# An antibody Fv against EutQ

A tryptophan on a β-strand is the landmark of this site on EutQ, an ethanolamine utilization protein from Pseudomonadota. It offers a broad aromatic surface, while the neighbouring strand residues offer backbone groups for hydrogen bonding.

Target sequence: MSVTLYRRAEVDFTLVDPAATPDGEYALARLIGVKQSATLGGGLVKFDNCSIEWTLLYDEILVVLSGRFRLRYGEQLENTVEAGPGDVLWLPNKTRLAYEGEKAELFFAVYPGNWRTLNGYPEV

Starting Fv: VH: EVQLVESGGVLVKPGGSLKLSCAASGFFFGNSDMSWVRQTPEKRLEWVATILGYTGKTYYTDDVKGRFTVSRDNARNNLFLQMSHLRSEDTGIYYCSRRDPLDNPTFWGRGTTLTVSS VL: DIQMTQSPTSLSVSVGETVTITCRISENVKNLLAWYQQKEGKSPQLLVYAAKKLLDGVPSRFSGSGSGTQYSLKINSLQSEDFGNYYCQHYRTAPWTFGGGTKVEIK

Predicted structure:
Amino acid sequence: MSVTLYRRAEVDFTLVDPAATPDGEYALARLIGVKQSATLGGGLVKFDNCSIEWTLLYDEILVVLSGRFRLRYGEQLENTVEAGPGDVLWLPNKTRLAYEGEKAELFFAVYPGNWRTLNGYPEV
Amino acid sequence: EVQLVESGGVLVKPGGSLKLSCAASGFFFGNSDMSWVRQTPEKRLEWVATILGYTGKTYYTDDVKGRFTVSRDNARNNLFLQMSHLRSEDTGIYYCSRRDPLDNPTFWGRGTTLTVSS
Amino acid sequence: DIQMTQSPTSLSVSVGETVTITCRISENVKNLLAWYQQKEGKSPQLLVYAAKKLLDGVPSRFSGSGSGTQYSLKINSLQSEDFGNYYCQHYRTAPWTFGGGTKVEIK
């Protein structure tokens, strides 16, 4: 395996459950997975008019590329941070959160990249 | 190892009530949206109900609204389906299913059989 | 409600043949479509999600295709372990309905 360029114009996003986002968008492009890396996962993600709740099973770095991003976090989602293009967020493992946005696109990286296998989920 | 184990299916007379249970293990239950899907004697698959992992928001197929209630206990990794006013058309195998992070039902239990008959 | 018409209802085929199953849908589901395989006496198992993405561990002889209102599952060079029932399901909006199923059986 060698250096790979992922051109933004060729990135294929997969919509994620619209039942949680009937009028919005939550979509993922997983570019780096277990086939590319023994340690990291990463790709691009979109949030638009949605609120996606999750408890992290990995460490995560987010970089806002466009739009407006909002993260609510804490056991009762009591904390809020807003971020715009160029901003970087560090999200430690086990954080309970909600991803929200208005036409937001972000780069994400996660460690460990095989978190699905480690937590009883199939690799995608 | 991921496991979903349904229980509680029995023979019930029309108009009766019954509660099905699903015990989950091997994954972080609170992150997962959970569903009940039934298979009719004719082998058709019918989505019945879904409950979201965190908000607890529920969704039902039209013909069970007002009769069935889905609920969950995240502390004990249990999913439930409370059923009332049962009809012969409710007869089938009831599967508990987990939505994976891609939000589609990927893992299914082994099922529990409900028969609604006089 | 989104209507799902799956065809054919059944297929009688030999090992090594190519099989195509089609799911027609009353409205655009934006590739939010899954294919399941159910072997006799077992619960359904996911093969394909997002219309064309194979779940890890699914043999490459399976492929999903289509868009909008029509989707297909193709089995190239069918193997003896591939006999059983196949179902499509959309997951765009509730109700998350299934196709009527296709029984693939030995000729």

All structures here are computed, and every verdict on binding comes from a prediction about the interface, with nothing measured. Binder residues carry H: or L: for the heavy or light chain and are numbered sequentially along each chain. Target residues have no prefix.

At the start, CDR-H1 and CDR-H2 cover the strand around Trp54 and Thr55, CDR-H3 reaches Asp17, Trp54 and Tyr121, and the light chain meets Pro18, Ala19 and the C-terminal tail. The baseline is the best design so far, and each round builds on it.

## Round 1: H:F27I and H:D103K

The variant with H:F27I and H:D103K is predicted to bind far less tightly than the baseline. Beforehand, H:Phe27 in CDR-H1 only grazes Asn119 and Tyr121, and H:Asp103 in CDR-H3 grazes Val16. The variant has no reliable pose, so contacts cannot say whether the lost ring or the reversed charge matters more. Neither substitution is kept.

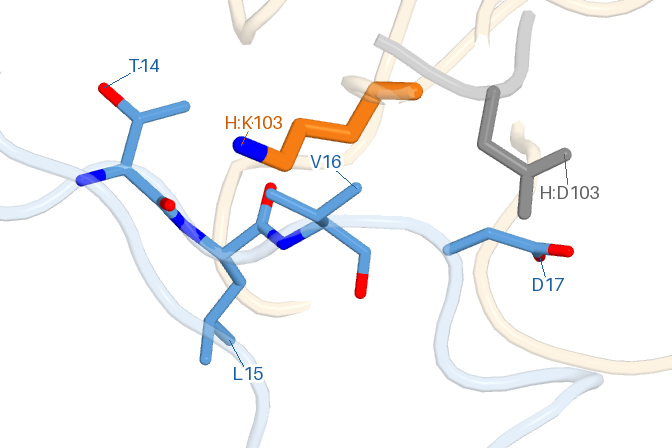
H:D103K near target Thr14, Leu15, Val16 and Asp17, with the variant laid onto the earlier pose (old side chain gray, new orange, target residues blue). These views use one predicted model apiece and draw its polar contacts as dashes; the text follows the consensus of the predictions, so the two can differ.

## Round 2: H:L52Q and L:A94Y

In the model, H:L52Q and L:A94Y make the binder stickier toward EutQ. Neither original residue has a steady contact. Now H:Gln52 in CDR-H2 brushes Ala20, and L:Tyr94 in CDR-L3 lies against Ala19, which L:Trp96 no longer covers. H:Thr55 also settles against Glu53. Longer reach toward the small helical alanines may help, but the credit is shared. The pair becomes the baseline.

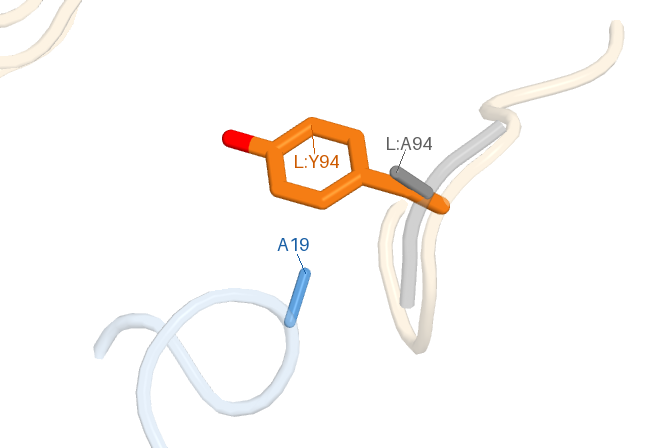
L:A94Y beside target Ala19.

## Round 3: H:F27Y and H:R99K

Per the model, H:F27Y with H:R99K probably leaves recognition intact. H:Tyr27 keeps a faint contact with Asn119 but drops those with Gly120 and Tyr121. In CDR-H3, H:Arg99 only skims Asp17 in this baseline, whereas H:Lys99 rests against it and forms a salt bridge. Both substitutions preserve the side chain's character, which may explain the tolerance. The baseline stands.

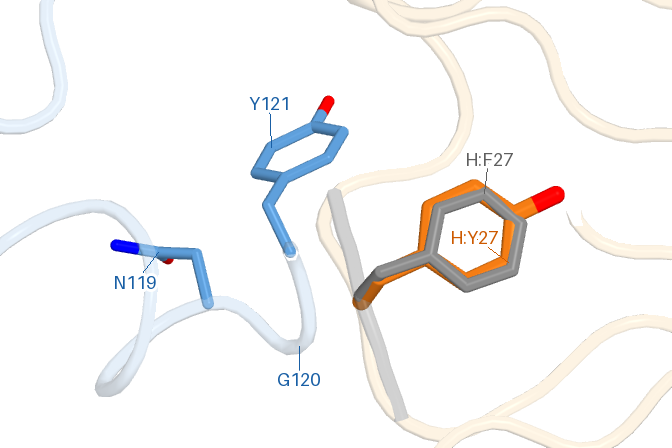
H:F27Y near target Asn119, Gly120 and Tyr121.

## Round 4: H:Y59I and H:P101M

The binder carrying H:Y59I and H:P101M underperforms the baseline in predicted binding. Position 59 in CDR-H2 loses its light touch on Ala20. In CDR-H3, H:Pro101 sits against Trp54, while H:Met101 meets Ile52 instead. The hydrogen bond from the H:Phe28 backbone to Tyr121 also goes, as does the H:Thr55 contact with Glu53. A rigid proline ring plausibly suits the flat indole better than a flexible chain does. Both substitutions are dropped.

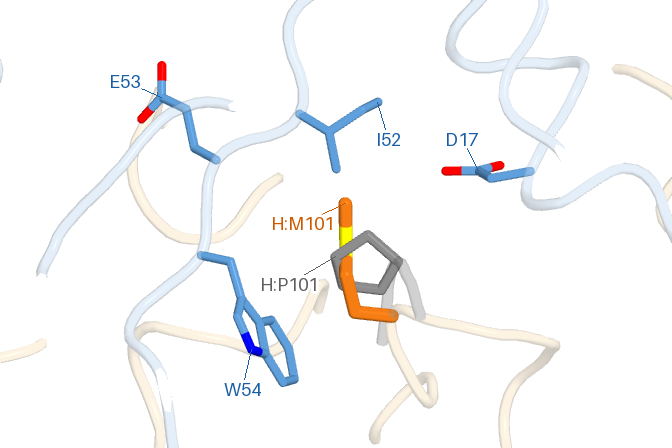
H:P101M with target Asp17, Ile52, Glu53 and Trp54.

## Round 5: H:P105I

H:P105I gives a binder that is likely tighter than the baseline, by prediction. H:Pro105 in CDR-H3 hardly reaches Pro122 and Val124, but H:Ile105 packs against Pro122, and H:Arg99 closes onto Asp17. This substitution comes alone, so the gain is its own. The branched hydrocarbon probably covers the target's nonpolar proline ring more fully. It joins the baseline.

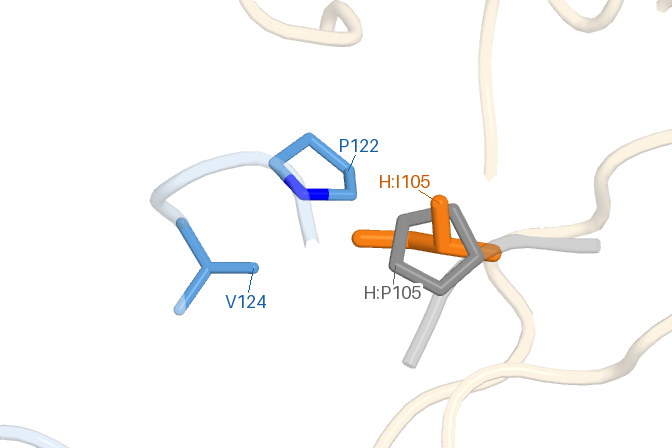
H:P105I beside target Pro122 and Val124.

## Round 6: H:N31W and L:D56R

The expectation from the model is that H:N31W with L:D56R weakens binding severely. H:Asn31 in CDR-H1 nestles against Trp54 and Thr55 and hydrogen-bonds to the Thr55 backbone, while L:Asp56 in CDR-L2 is only just in reach of Glu123. No dependable pose emerges for the variant. A bulky indole may not fit where the small amide does, though the charge reversal could also contribute. The baseline is unchanged.

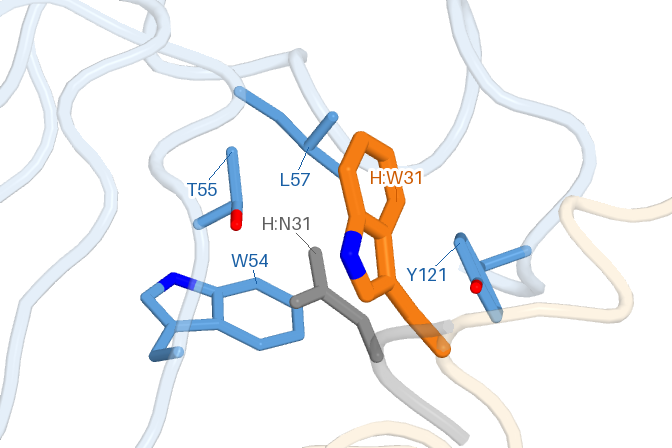
H:N31W with target Trp54, Thr55, Leu57 and Tyr121.

## Round 7: H:G30P and L:R92L

The complex with the H:G30P and L:R92L variant is computed to be tighter than the baseline complex. Position 30 has no steady target contact either way, so any effect of proline is probably indirect, perhaps by stiffening CDR-H1. In CDR-L3, L:Arg92 skims Pro18 and Ala19, whereas L:Leu92 forms a backbone-to-backbone hydrogen bond with Ala19. That points to better loop placement, even though H:Asp100 loses its contact with Tyr121. Both substitutions are carried forward.

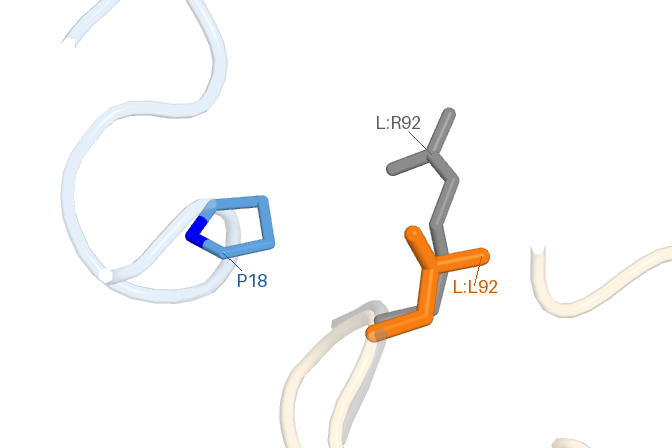
L:R92L near target Pro18.

## Round 8: H:F28L and L:Y49F

As modelled, H:F28L and L:Y49F leave the binder about as sticky as before. H:Leu28 covers Thr55 and Leu57 just as H:Phe28 does, suggesting that this patch needs a hydrophobe but not necessarily a ring. Framework L:Phe49 sits more firmly on Val124 than the tyrosine, and H:Ile105 reaches Val124 too, without net gain. The baseline stays.

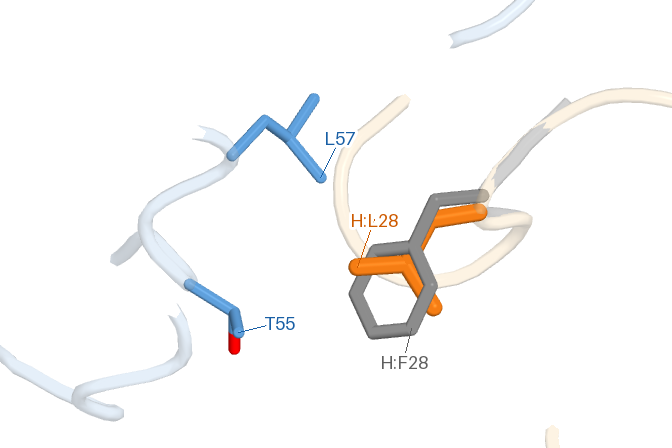
H:F28L against target Thr55 and Leu57.

## Round 9: H:G26Q and H:N31F

The model suggests that H:G26Q with H:N31F greatly impairs recognition. Position 26 remains marginal to Asn119 and Gly120. H:Phe31 still lies against Trp54 and Thr55, but its ring cannot replace the hydrogen bond to the Thr55 backbone. H:Phe28 and H:Tyr54 stop packing against Thr55, and H:Thr55 leaves Glu53. A new hydrogen bond from H:Asn104 to the Val16 backbone apparently does not compensate. The pair is discarded.

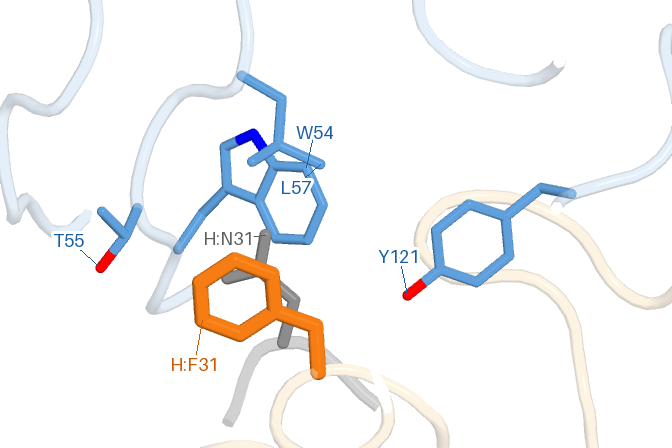
H:N31F with target Trp54, Thr55, Leu57 and Tyr121.

## Round 10: L:Y94A

Carrying L:Y94A, the binder roughly matches the baseline in predicted binding. The restored alanine has no steady contact, and the backbone bond between L:Leu92 and Ala19 disappears, but L:Trp96 returns to Ala19. Either aromatic residue seems able to cover it. The tyrosine is therefore dispensable in this background, which cautions against crediting it for round 2. The baseline retains L:Tyr94.

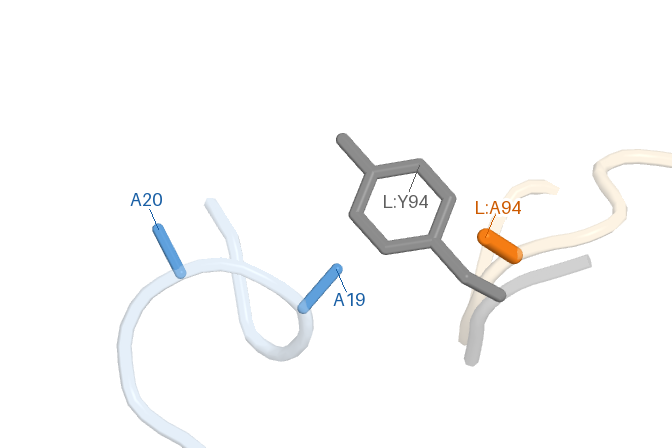
L:Y94A near target Ala19 and Ala20.

## Round 11: H:R98N

With H:R98N, predicted binding is on par with the baseline. H:Arg98, at the base of CDR-H3, hydrogen-bonds to the Gly120 backbone and lies along Tyr121, and the shorter asparagine does neither. H:Val2 also leaves Gly120, and H:Ser32 loses its hydrogen bond to Tyr121. H:Phe107 gains a contact with Pro122, but the contacts do not fully explain why so much loss is tolerated. The arginine stays.

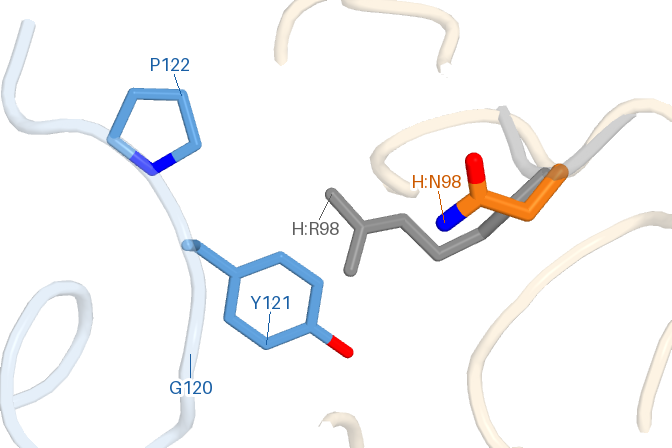
H:R98N beside target Gly120, Tyr121 and Pro122.

## Round 12: H:F27R and H:P101T

The computed verdict is that H:F27R with H:P101T weakens binding sharply. H:Arg27 grazes Asn119 and Tyr121 as the phenylalanine does. H:Thr101 trades proline's firm seat on Trp54 and Tyr121 for glancing contacts with Val16, Tyr26, Glu53 and Trp54. H:Val2 and H:Arg98 add contacts around Gly120 and Tyr121, but H:Ser32 loses its bond there and CDR-H2 loosens from Glu53 and Thr55. As in round 4, losing the proline is a plausible cause, although the ring at position 27 may also support CDR-H1. Neither substitution is kept.

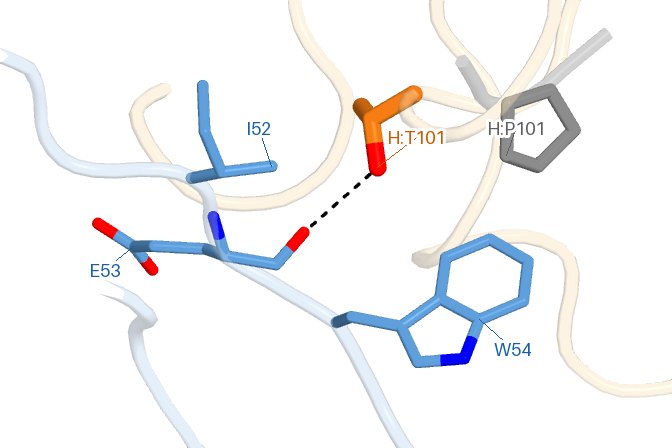
H:P101T with target Ile52, Glu53 and Trp54, the old binder laid onto the new pose.

## Round 13: L:L55I and L:Y94D

The L:L55I and L:Y94D variant is predicted to bind less tightly than the baseline. L:Leu55 in CDR-L2 rests on Pro122, a contact its isomer fails to hold. L:Asp94 scarcely reaches Ala19, and H:Arg99 loses both its salt bridge with Asp17 and its hydrogen bond to the Val16 backbone. Since alanine is tolerated at position 94, the added charge or the lost Pro122 contact is a likelier cause than the missing ring. The baseline holds.

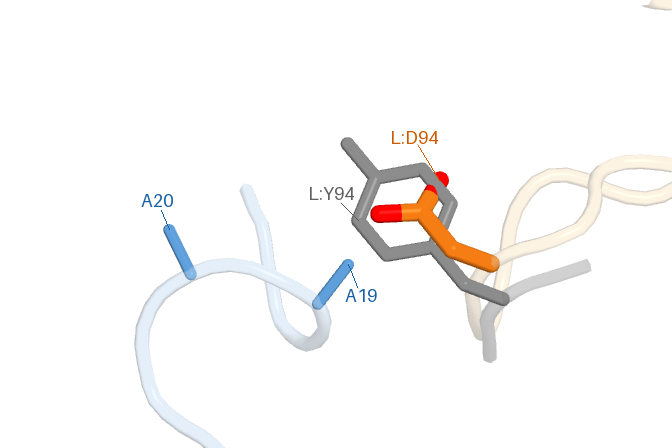
L:Y94D near target Ala19 and Ala20.

## Round 14: H:N31L and L:L55I

In the prediction, H:N31L with L:L55I makes the binder much less sticky. H:Leu31 contacts Trp54 and Leu57 but gives up Thr55 and its backbone hydrogen bond, and L:Ile55 again misses Pro122. New contacts from H:Phe27 to Gly120, H:Phe28 to Tyr121 and H:Leu102 to Trp54 do not rescue it. Leucine is close to asparagine in size, so the missing amide may matter more than bulk. Both substitutions are dropped.

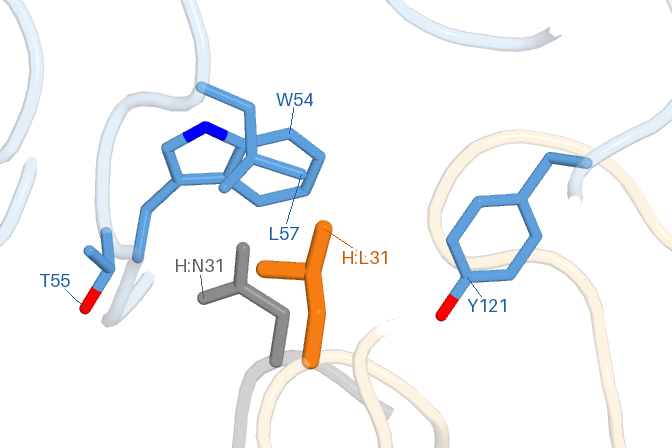
H:N31L with target Trp54, Thr55, Leu57 and Tyr121.

## The final design

The best design is the baseline from round 7, combining H:G30P, H:L52Q, H:P105I, L:R92L and L:A94Y. It has a confidently modelled interface and is predicted to bind far better than the start.

Final Fv: VH: EVQLVESGGVLVKPGGSLKLSCAASGFFFPNSDMSWVRQTPEKRLEWVATIQGYTGKTYYTDDVKGRFTVSRDNARNNLFLQMSHLRSEDTGIYYCSRRDPLDNITFWGRGTTLTVSS VL: DIQMTQSPTSLSVSVGETVTITCRISENVKNLLAWYQQKEGKSPQLLVYAAKKLLDGVPSRFSGSGSGTQYSLKINSLQSEDFGNYYCQHYLTYPWTFGGGTKVEIK

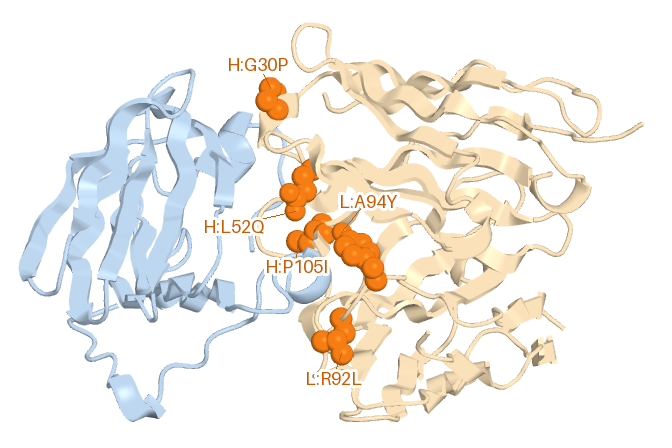
The whole final complex, with the target pale blue, the binder pale orange and side chains that differ from the start as orange spheres.

## What EutQ wants from a binder

At Trp54 and Thr55, the predictions favor a small amide that bonds to the backbone (H:Asn31) and a compact ring against the indole (H:Pro101), flanked by H:Tyr54 and a hydrophobe at H:28. Every replacement of H:Asn31 or H:Pro101 fares worse, although each comes with a second substitution.

At Pro122 they favor aliphatic side chains of the right shape. H:Ile105 is the only gain traced to a single substitution, and L:Leu55 holds a contact that isoleucine loses. Asp17 suits a positive partner at H:99, and Ala19 accepts aromatic cover from either L:94 or L:96. In the final model, H:Leu102 also covers Leu28 and Trp115, H:Asp100 pairs with Arg116, and H:Asp103 pairs with Arg30 and Arg116, which suggests keeping those acids.

On the same paired evidence, the predictions argue against hydrophobes at H:31, nonaromatic residues at H:27, a positive charge at H:103 and an acid at L:94. Extra contacts at the rim do not appear to make up for a loosened hold on Trp54 and Thr55.